# Mutating a nanobody against an ArdC-like protein

The target is the ArdC-like ssDNA-binding domain-containing protein from Aliarcobacter butzleri.

Target sequence: MKTNVERMYLESLENAMGQIKFPEAQAQINKVTGRSYRRLNQLILIAKQRELNSKCNQWVTKEQLEELGLKVKEKEFGTQLFSFKLKDIENSNLKEKVYSYYTVYNLEQLEKINTRKAS

Starting nanobody, numbered sequentially along the chain: QVQLQESGGGLVQTGGSLRLSCKASGRYPSLILMAWSRQAPGKQREFVASIMFVYDTAYYSGSVKGRFTVSRDNAKETVYLQMNDLKPEDSAVYYCAALVLIGAGGRSGFHLYWGRGTQVTVSS

In silico complex, binder last:
């Protein structure tokens, strides 16, 4: 769990990086949406891709596994990312950032779920 | 576990230069980036500079851009902060940080580790 101090510092790193574009050849993308990950999430996934010794730059969320009929291979585990969204402050015209964490998997960490005829 | 050790701090006159170094040691599967931050008394810790280990790209805060240069020794997991044209406003404890992927509890999590800090004092 990240503390407020660590979260604020990660925001500072994120903001500093927003002025420099990542090379397209290294861009990590979500397989389902086709969208590229941004800033620190890109770096996290590039590092994980290298750890996996993989040439695959495509990732799916834990929730997308079910939609695709996929499961995680034995001894593989996912990678934590973070995101934010603006949420309306109750009884105000103001918005606040709400940070959340989620898990993604490289396609090479996944295999198809076998469908059985029984039942 | 990542351990970070800063060195190179000290007392220097306005307009002078210092070179800080930070060595990362321990066991870590993926080092994403290393960064420098600083904290003056009564102020919040602020970002100074960073360098990505996945490719040699450096980022700087506006207050140090053009005066400070971050670099790394590819062979030794060591980063440097060359500080030129120092001003009294640069006086602070300078901290090294590392962003690392660590597998624990069935997930790769990203973690931020801090060094103990090194004092930089710039006199008038």
């Amino acid at each position: 769990m990240k503390t407020n101090v660590e979260r604020m510092y990660l925001e500072s790193l994120e903001n500093a990086m927003g002025q420099i574009k990542f090379p397209e050849a290294q861009a990590q993308i979500n397989k389902v949406t086709g969208r590229s990950y941004r800033r620190l999430n890109q770096l996290i996934l590039i590092a994980k891709q290298r750890e996996l010794n993989s040439k695959c730059n495509q990732w799916v969320t834990k929730e997308q596994l079910e939609e695709l009929g996929l499961k995680v291979k034995e001894k593989e585990f996912g990678t934590q990312l973070f995101s934010f969204k603006l949420k309306d402050i109750e009884n105000s015209n103001l918005k606040e950032k709400v940070y959340s964490y989620y898990t993604v998997y490289n396609l090479e960490q996944l295999e198809k779920i076998n469908t059985r005829k029984a039942s | 576990q990542v351990q970070l050790q800063e060195s190179g701090g000290g007392l220097v006159q306005t307009g002078g230069s210092l070179r800080l170094s930070c060595k990362a040691s321990g066991r870590y599967p993926s080092l994403i980036l290393m960064a420098w931050s600083r904290q003056a008394p009564g102020k919040q810790r602020e970002f100074v500079a960073s360098i990505m280990f996945v490719y040699d790209t450096a980022y700087y805060s506006g207050s140090v851009k053009g005066r400070f240069t971050v670099s790394r020794d590819n062979a030794k997991e060591t980063v440097y902060l060359q500080m030129n044209d120092l001003k009294p406003e640069d006086s602070a404890v300078y901290y090294c940080a590392a962003l690392v992927l660590i597998g624990a509890g069935g997930r790769s999590g990203f973690h931020l580790y801090w060094g103990r800090g090194t004092q930089v004092t710039v006199s008038s």

All structures and effects described here come from computer prediction, and none has been confirmed by experiment.

## CDR3 beside a target strand

The first round changes the binder's Ser108 to Asp, and predicted affinity decreases. The serine, in CDR3, hydrogen bonds to target Lys48 and pairs its backbone with target Gly78 and Gln80. Aspartate might look like a natural partner for a lysine, but it loses all these bonds and merely rests against target Phe77 and Gly78. Losing the backbone pairing is a plausible cause. The starting design remains the parent, the best design so far.

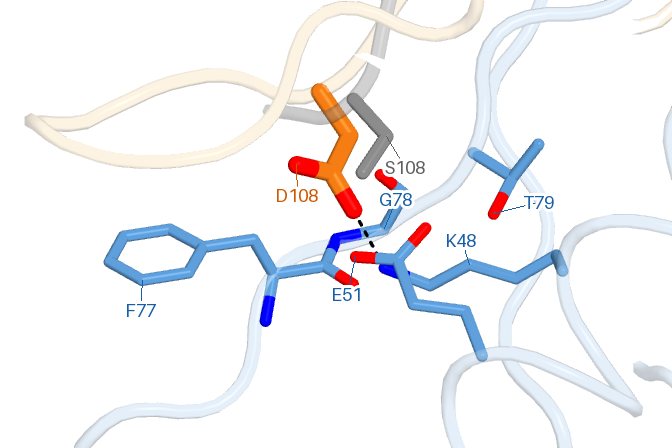
Ser108 to Asp near target Lys48, Phe77 and Gly78, with the old side chain in gray, the new one in orange and target residues in blue. Dashes in these pictures mark polar contacts in a single prediction; the discussion ignores those that don't recur across predictions.

## CDR1 and CDR2 along the helices

Leu33 to Ser, in CDR1, is predicted to diminish binding. The leucine only grazes target Leu13, Leu40 and Leu43. Serine hydrogen bonds to target Tyr9, but the nanobody shifts: its Ile32 leaves target Ile44, and its Phe47 leaves target Leu13 and Ala16. The new polar bonds apparently do not repay the lost hydrophobic contact, and Leu33 stays.

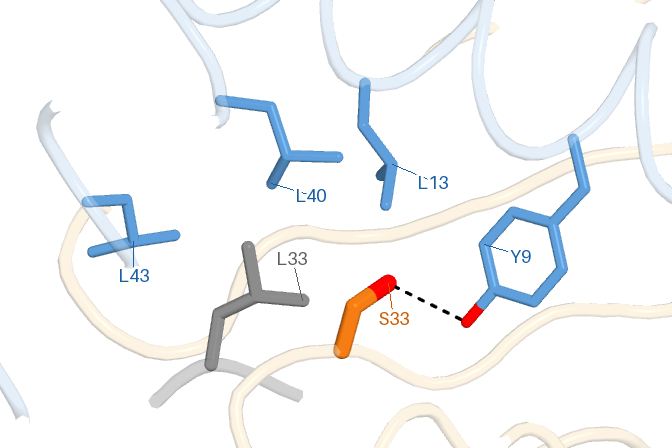
Leu33 to Ser among target Tyr9, Leu13, Leu40 and Leu43.

With Thr57 to Tyr, in CDR2, predicted affinity holds steady. Both side chains lie against target Ile20, so the larger ring finds no new partner. The parent keeps its threonine.

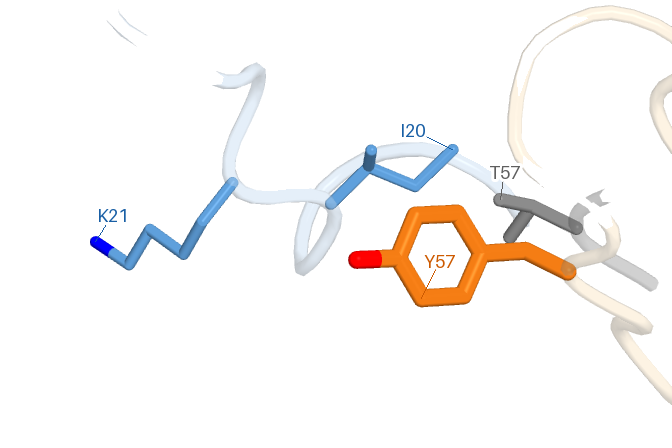
Thr57 to Tyr beside target Ile20 and Lys21.

## The surface around target Tyr9

The next round combines Tyr59 to Gly with Leu112 to Lys, and predicted affinity decreases sharply. In the parent, Tyr59 of CDR2 covers target Ala16, Met17 and Ile20, while Leu112 of CDR3 leans on target Tyr9. The mutant cannot be placed on the target with any confidence. Stripping away a ring and putting a charge into a nonpolar contact could each do harm, but their effects cannot be separated. Both are dropped.

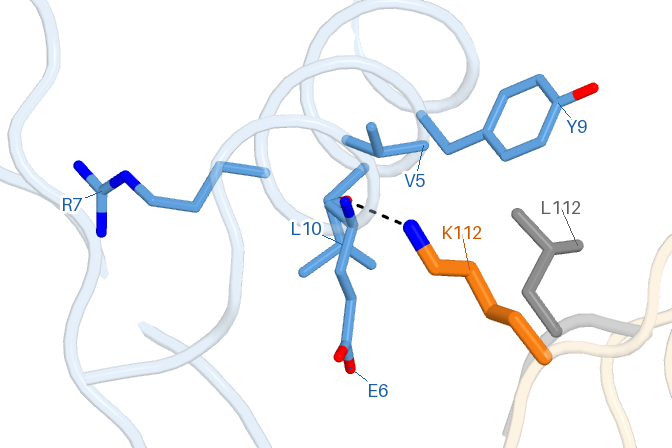
Leu112 to Lys near target Glu6, Tyr9 and Leu10.

Changing Leu112 to Trp on its own is predicted to diminish binding. Tryptophan retains target Tyr9 and extends to target Glu6 and Leu13. Elsewhere, though, the binder's Phe47, Val54 and Tyr55 lose hold of target Ala16, Ile46 and Pro23, respectively. The bulky ring may disturb the fit of the wider interface, and leucine is retained.

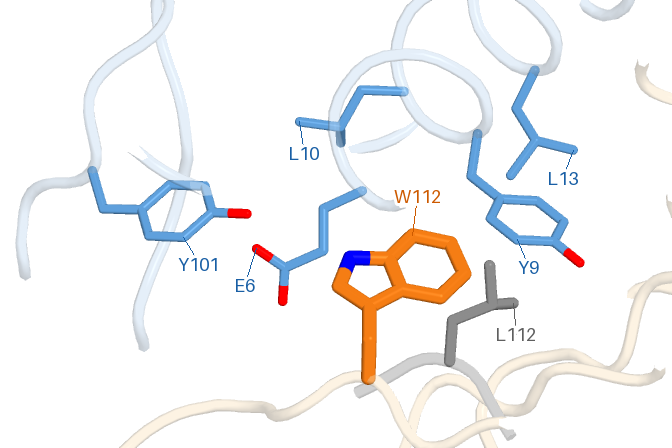
Leu112 to Trp beside target Glu6, Tyr9 and Leu13.

## CDR3 and its neighbors between helix and strand

Val54 to Trp and Phe110 to Ser, made together, leave predicted affinity about level. In CDR2, tryptophan adds target Leu43 to the valine's contacts with target Ile46, Ala47 and Arg50, but gives up a backbone hydrogen bond to that arginine. In CDR3, phenylalanine nestles among target Ile44, Gln80, Leu81, Phe82 and Tyr101, of which serine reaches only Ile44. A gain may offset a loss, or neither change may matter much. The parent is unchanged.

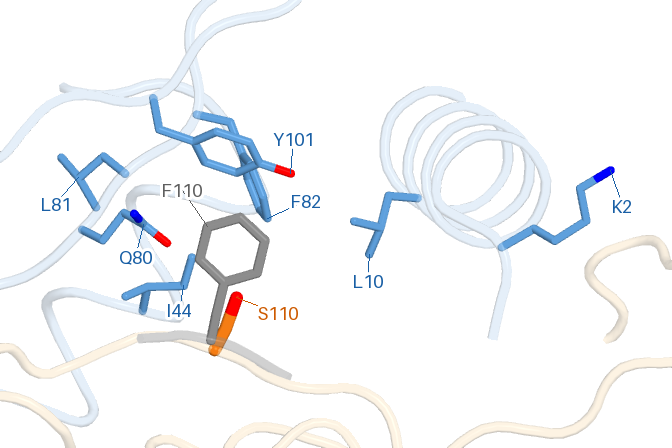
Phe110 to Ser amid target Ile44, Gln80, Leu81, Phe82 and Tyr101.

Gly109 to Val is predicted to boost binding. Glycine scarcely meets target Gln80, whereas valine settles against it. The binder's Leu101 and Ser108 slip away from target Ala47 and Phe77, respectively, so contacts alone explain the gain only partly. A branched side chain also restricts the backbone, which may steady CDR3 beside the target strand. This mutant becomes the parent.

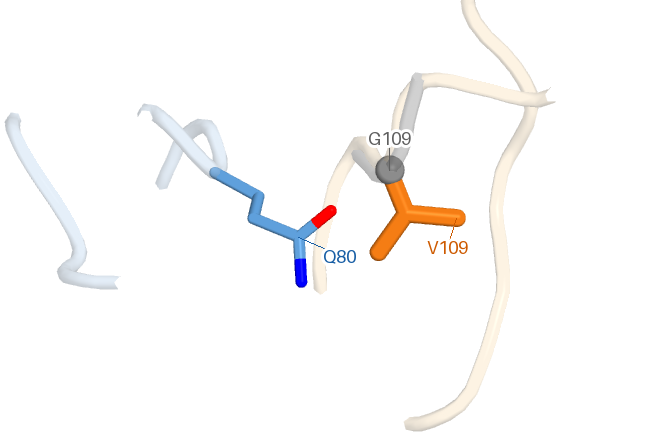
Gly109 to Val next to target Gln80.

When Gly103 to Pro and Arg107 to Leu are added in CDR3, predicted affinity increases. The glycine has no consistent partner, while proline lies against target Phe77. The arginine hydrogen bonds to target Thr103, and leucine exchanges that bond for contact with target Gly78. A stiffer loop with more nonpolar surface could suit this patch, although neither mutation can be credited alone. Both join Val109 in the new parent.

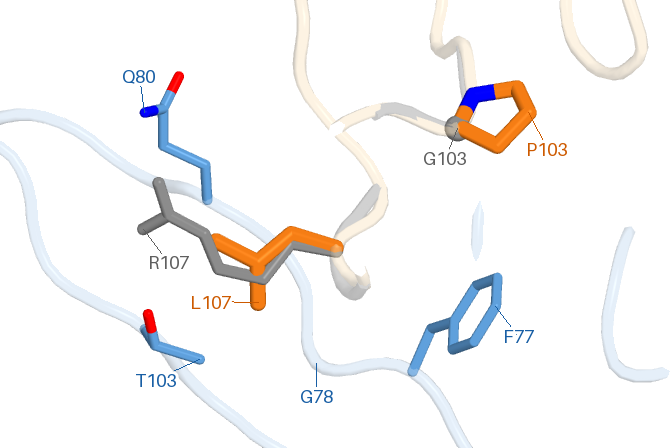
Gly103 to Pro and Arg107 to Leu near target Phe77, Gly78, Gln80 and Thr103.

A large decrease in predicted affinity follows Ala35 to Pro paired with Leu101 to Tyr. Position 35, in CDR1, only brushes target Tyr9 before and after. Leu101, in CDR3, sits against target Ile44, Ala47 and Lys48. Tyrosine keeps Ile44 but turns toward target Thr79 and hydrogen bonds to the backbone of target Gln80. Meanwhile, the binder's Ser108 loses its packing against target Lys48 and Thr79, and its Phe110 leaves target Ile44. The ring may crowd these neighbors, or proline may strain the nanobody's fold. Neither is kept.

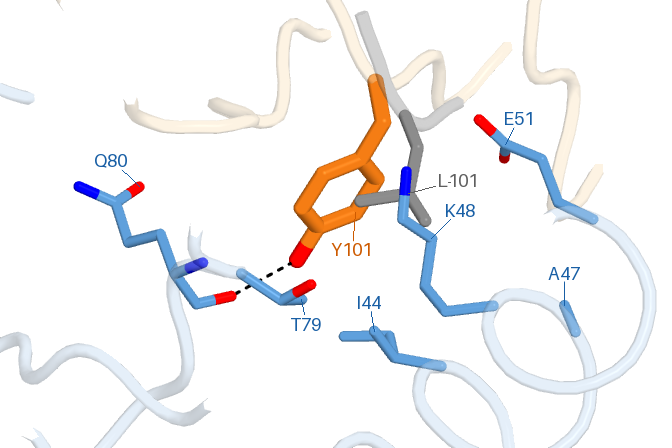
Leu101 to Tyr among target Ile44, Ala47, Lys48, Thr79 and Gln80.

## CDR2 and the strand pairing

Tyr55 to Phe makes little difference to predicted binding. The CDR2 tyrosine touches target Phe22 and Pro23 and hydrogen bonds to target Gln26. Phenylalanine cannot form that bond, but it stays against Phe22 and Gln26 and trades Pro23 for target Ile46. The hydroxyl therefore seems dispensable. Tyr55 remains in the parent.

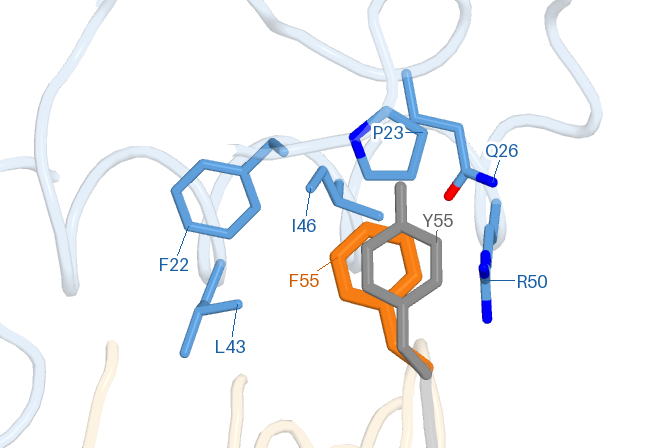
Tyr55 to Phe beside target Phe22, Pro23, Gln26 and Ile46.

For Phe53 to Gly together with Ser108 to Arg, predicted affinity is again roughly unchanged. Position 53, in CDR2, is only at the fringe of target Arg50 either way. However, the nanobody docks differently, with Arg108 against target Tyr9, in place of the serine's bonds to target Lys48, Gly78 and Gln80. The tie thus compares different binding modes and does not show that arginine fits the serine's site. The parent stands.

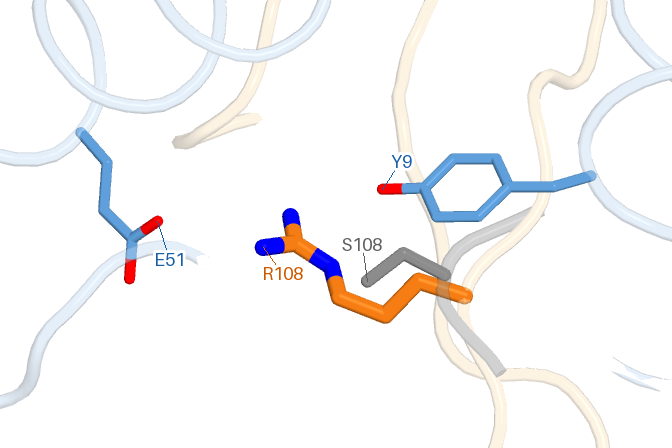
Ser108 to Arg with target Tyr9 and Glu51, the old binder overlaid on the new pose.

Trimming Met52 to Ala has no clear effect on predicted affinity. Even the short side chain reaches target Leu43, as methionine does, and new contacts appear elsewhere, including the binder's Leu99 with target Leu40. This CDR2 position seems not to need a long side chain, but the mutation is not adopted.

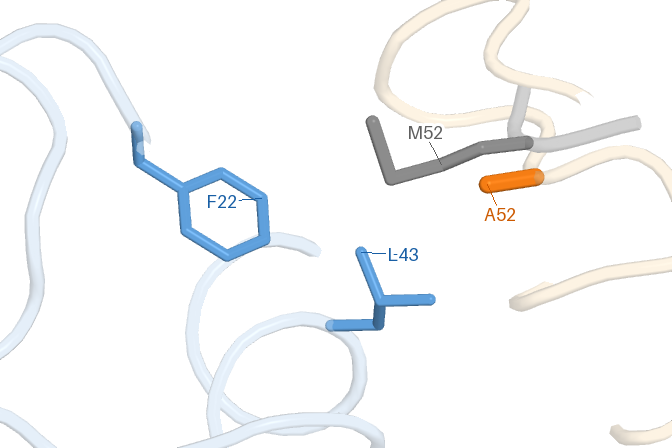
Met52 to Ala near target Phe22 and Leu43.

## CDR3 along target Gly78 to Phe82

Phe110 to Pro leaves predicted binding much as it was. In the current parent, phenylalanine fills its site between helix and strand and also makes a backbone hydrogen bond to target Lys2. Proline keeps only target Ile44 and Gln80, while the binder's Val109 draws closer to Gln80. The contacts do not explain why so much can be lost so cheaply, though loop stiffening might compensate. Phe110 stays.

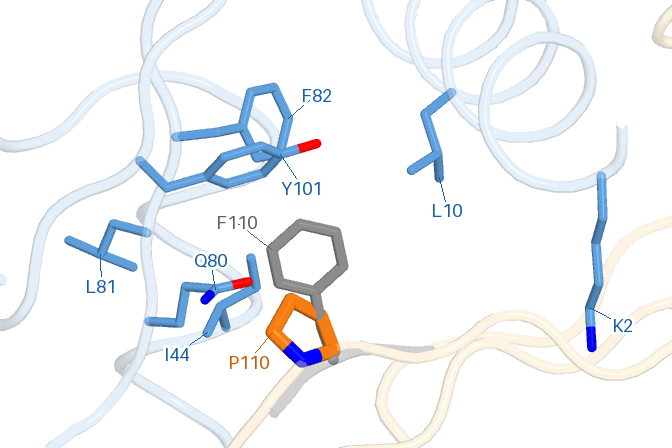
Phe110 to Pro among target Lys2, Ile44, Gln80, Phe82 and Tyr101.

Val109 to Ser combined with Phe110 to Glu is predicted to diminish binding greatly. Valine's light contact with target Lys2 and Gln80 disappears, and glutamate ends up near the like charge of target Glu6. The pose shifts, and the binder's Ser108 loses its hydrogen bond to target Lys48. Since designs with serine or proline at 110 hold level, the missing ring is an unlikely explanation by itself. Charge repulsion, the loss of valine, or both may be responsible. The pair is discarded.

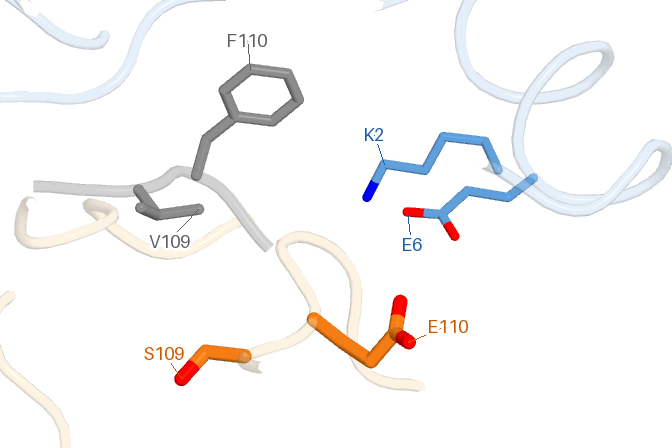
Val109 to Ser and Phe110 to Glu with target Lys2 and Glu6, the old binder overlaid on the new pose.

Predicted affinity decreases steeply with Ser30 to Thr plus Ser108 to Leu. In CDR1, Ser30 hydrogen bonds to target Glu51, whereas threonine touches target Ala47 instead. Leu108 preserves the backbone pairing with target Gly78 and Gln80 but cannot hydrogen bond to target Lys48, and the binder's Leu101 loses that lysine too. Backbone pairing alone appears insufficient, although either lost hydrogen bond could be the costly one. Both serines remain.

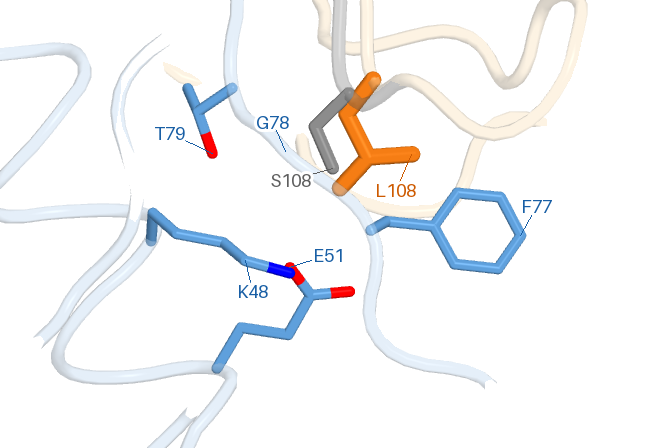
Ser108 to Leu beside target Lys48, Phe77, Gly78 and Thr79.

After Gly106 to Asn, predicted affinity stays about the same. Glycine skims target Phe77 and Gly78, while asparagine forms a backbone hydrogen bond with Gly78. The binder's Ser108 loses contact with target Thr79, which may offset the gain. The mutation is not carried forward.

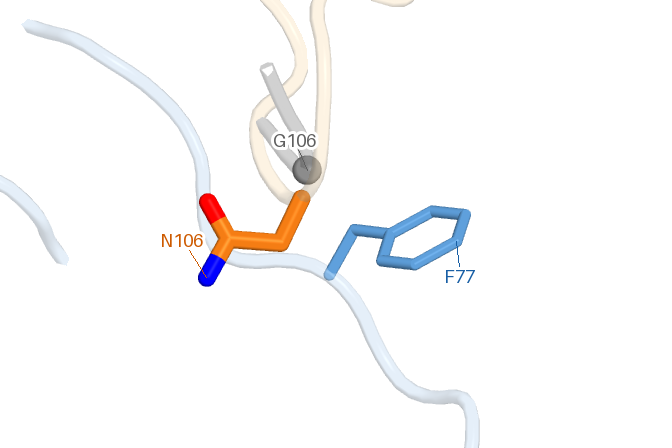
Gly106 to Asn next to target Phe77.

## What this target wants

The best design carries Gly103 to Pro, Arg107 to Leu and Gly109 to Val, all in CDR3. Its predicted affinity is far higher than that of the starting nanobody, and its modelled interface is moderately confident.

Final sequence: QVQLQESGGGLVQTGGSLRLSCKASGRYPSLILMAWSRQAPGKQREFVASIMFVYDTAYYSGSVKGRFTVSRDNAKETVYLQMNDLKPEDSAVYYCAALVLIPAGGLSVFHLYWGRGTQVTVSS

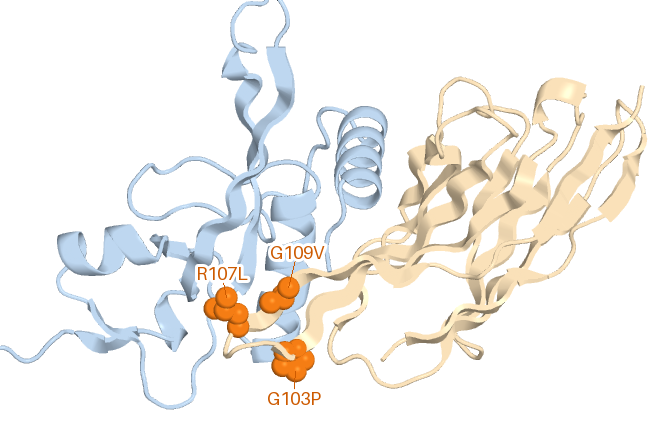
The whole final complex, with the target in pale blue, the binder in pale orange and side chains that differ from the start as orange spheres.

The predictions favor a CDR3 that lies along target Phe77 to Gln80, with valine at binder position 109 and the combination of Pro103 and Leu107. In this pose they favor a small hydroxyl side chain at 108, where serine combines backbone pairing with a hydrogen bond to target Lys48.

Along the helices, they favor mostly hydrophobic binder residues: Leu33 near target Leu13, Leu101 against target Ile44 and Ala47, and Leu112 on target Tyr9. Tyr59 over target Met17 and Ile20, and Ser30 bonded to target Glu51, are worth preserving, although changes at 30, 59 and 101 are tested only in pairs. The binder's Ile32, Phe47 and Trp114 also line the interface but are untested.

There is latitude for alanine at binder position 52, phenylalanine at 55, tyrosine at 57, asparagine at 106 and proline at 110. The predictions argue against aspartate at 108, serine at 33 and tryptophan at 112, and, less directly, against charges at 110 or 112 and a large ring at 101. A new contact tends not to help when the rest of the nanobody must give up its fit to make it.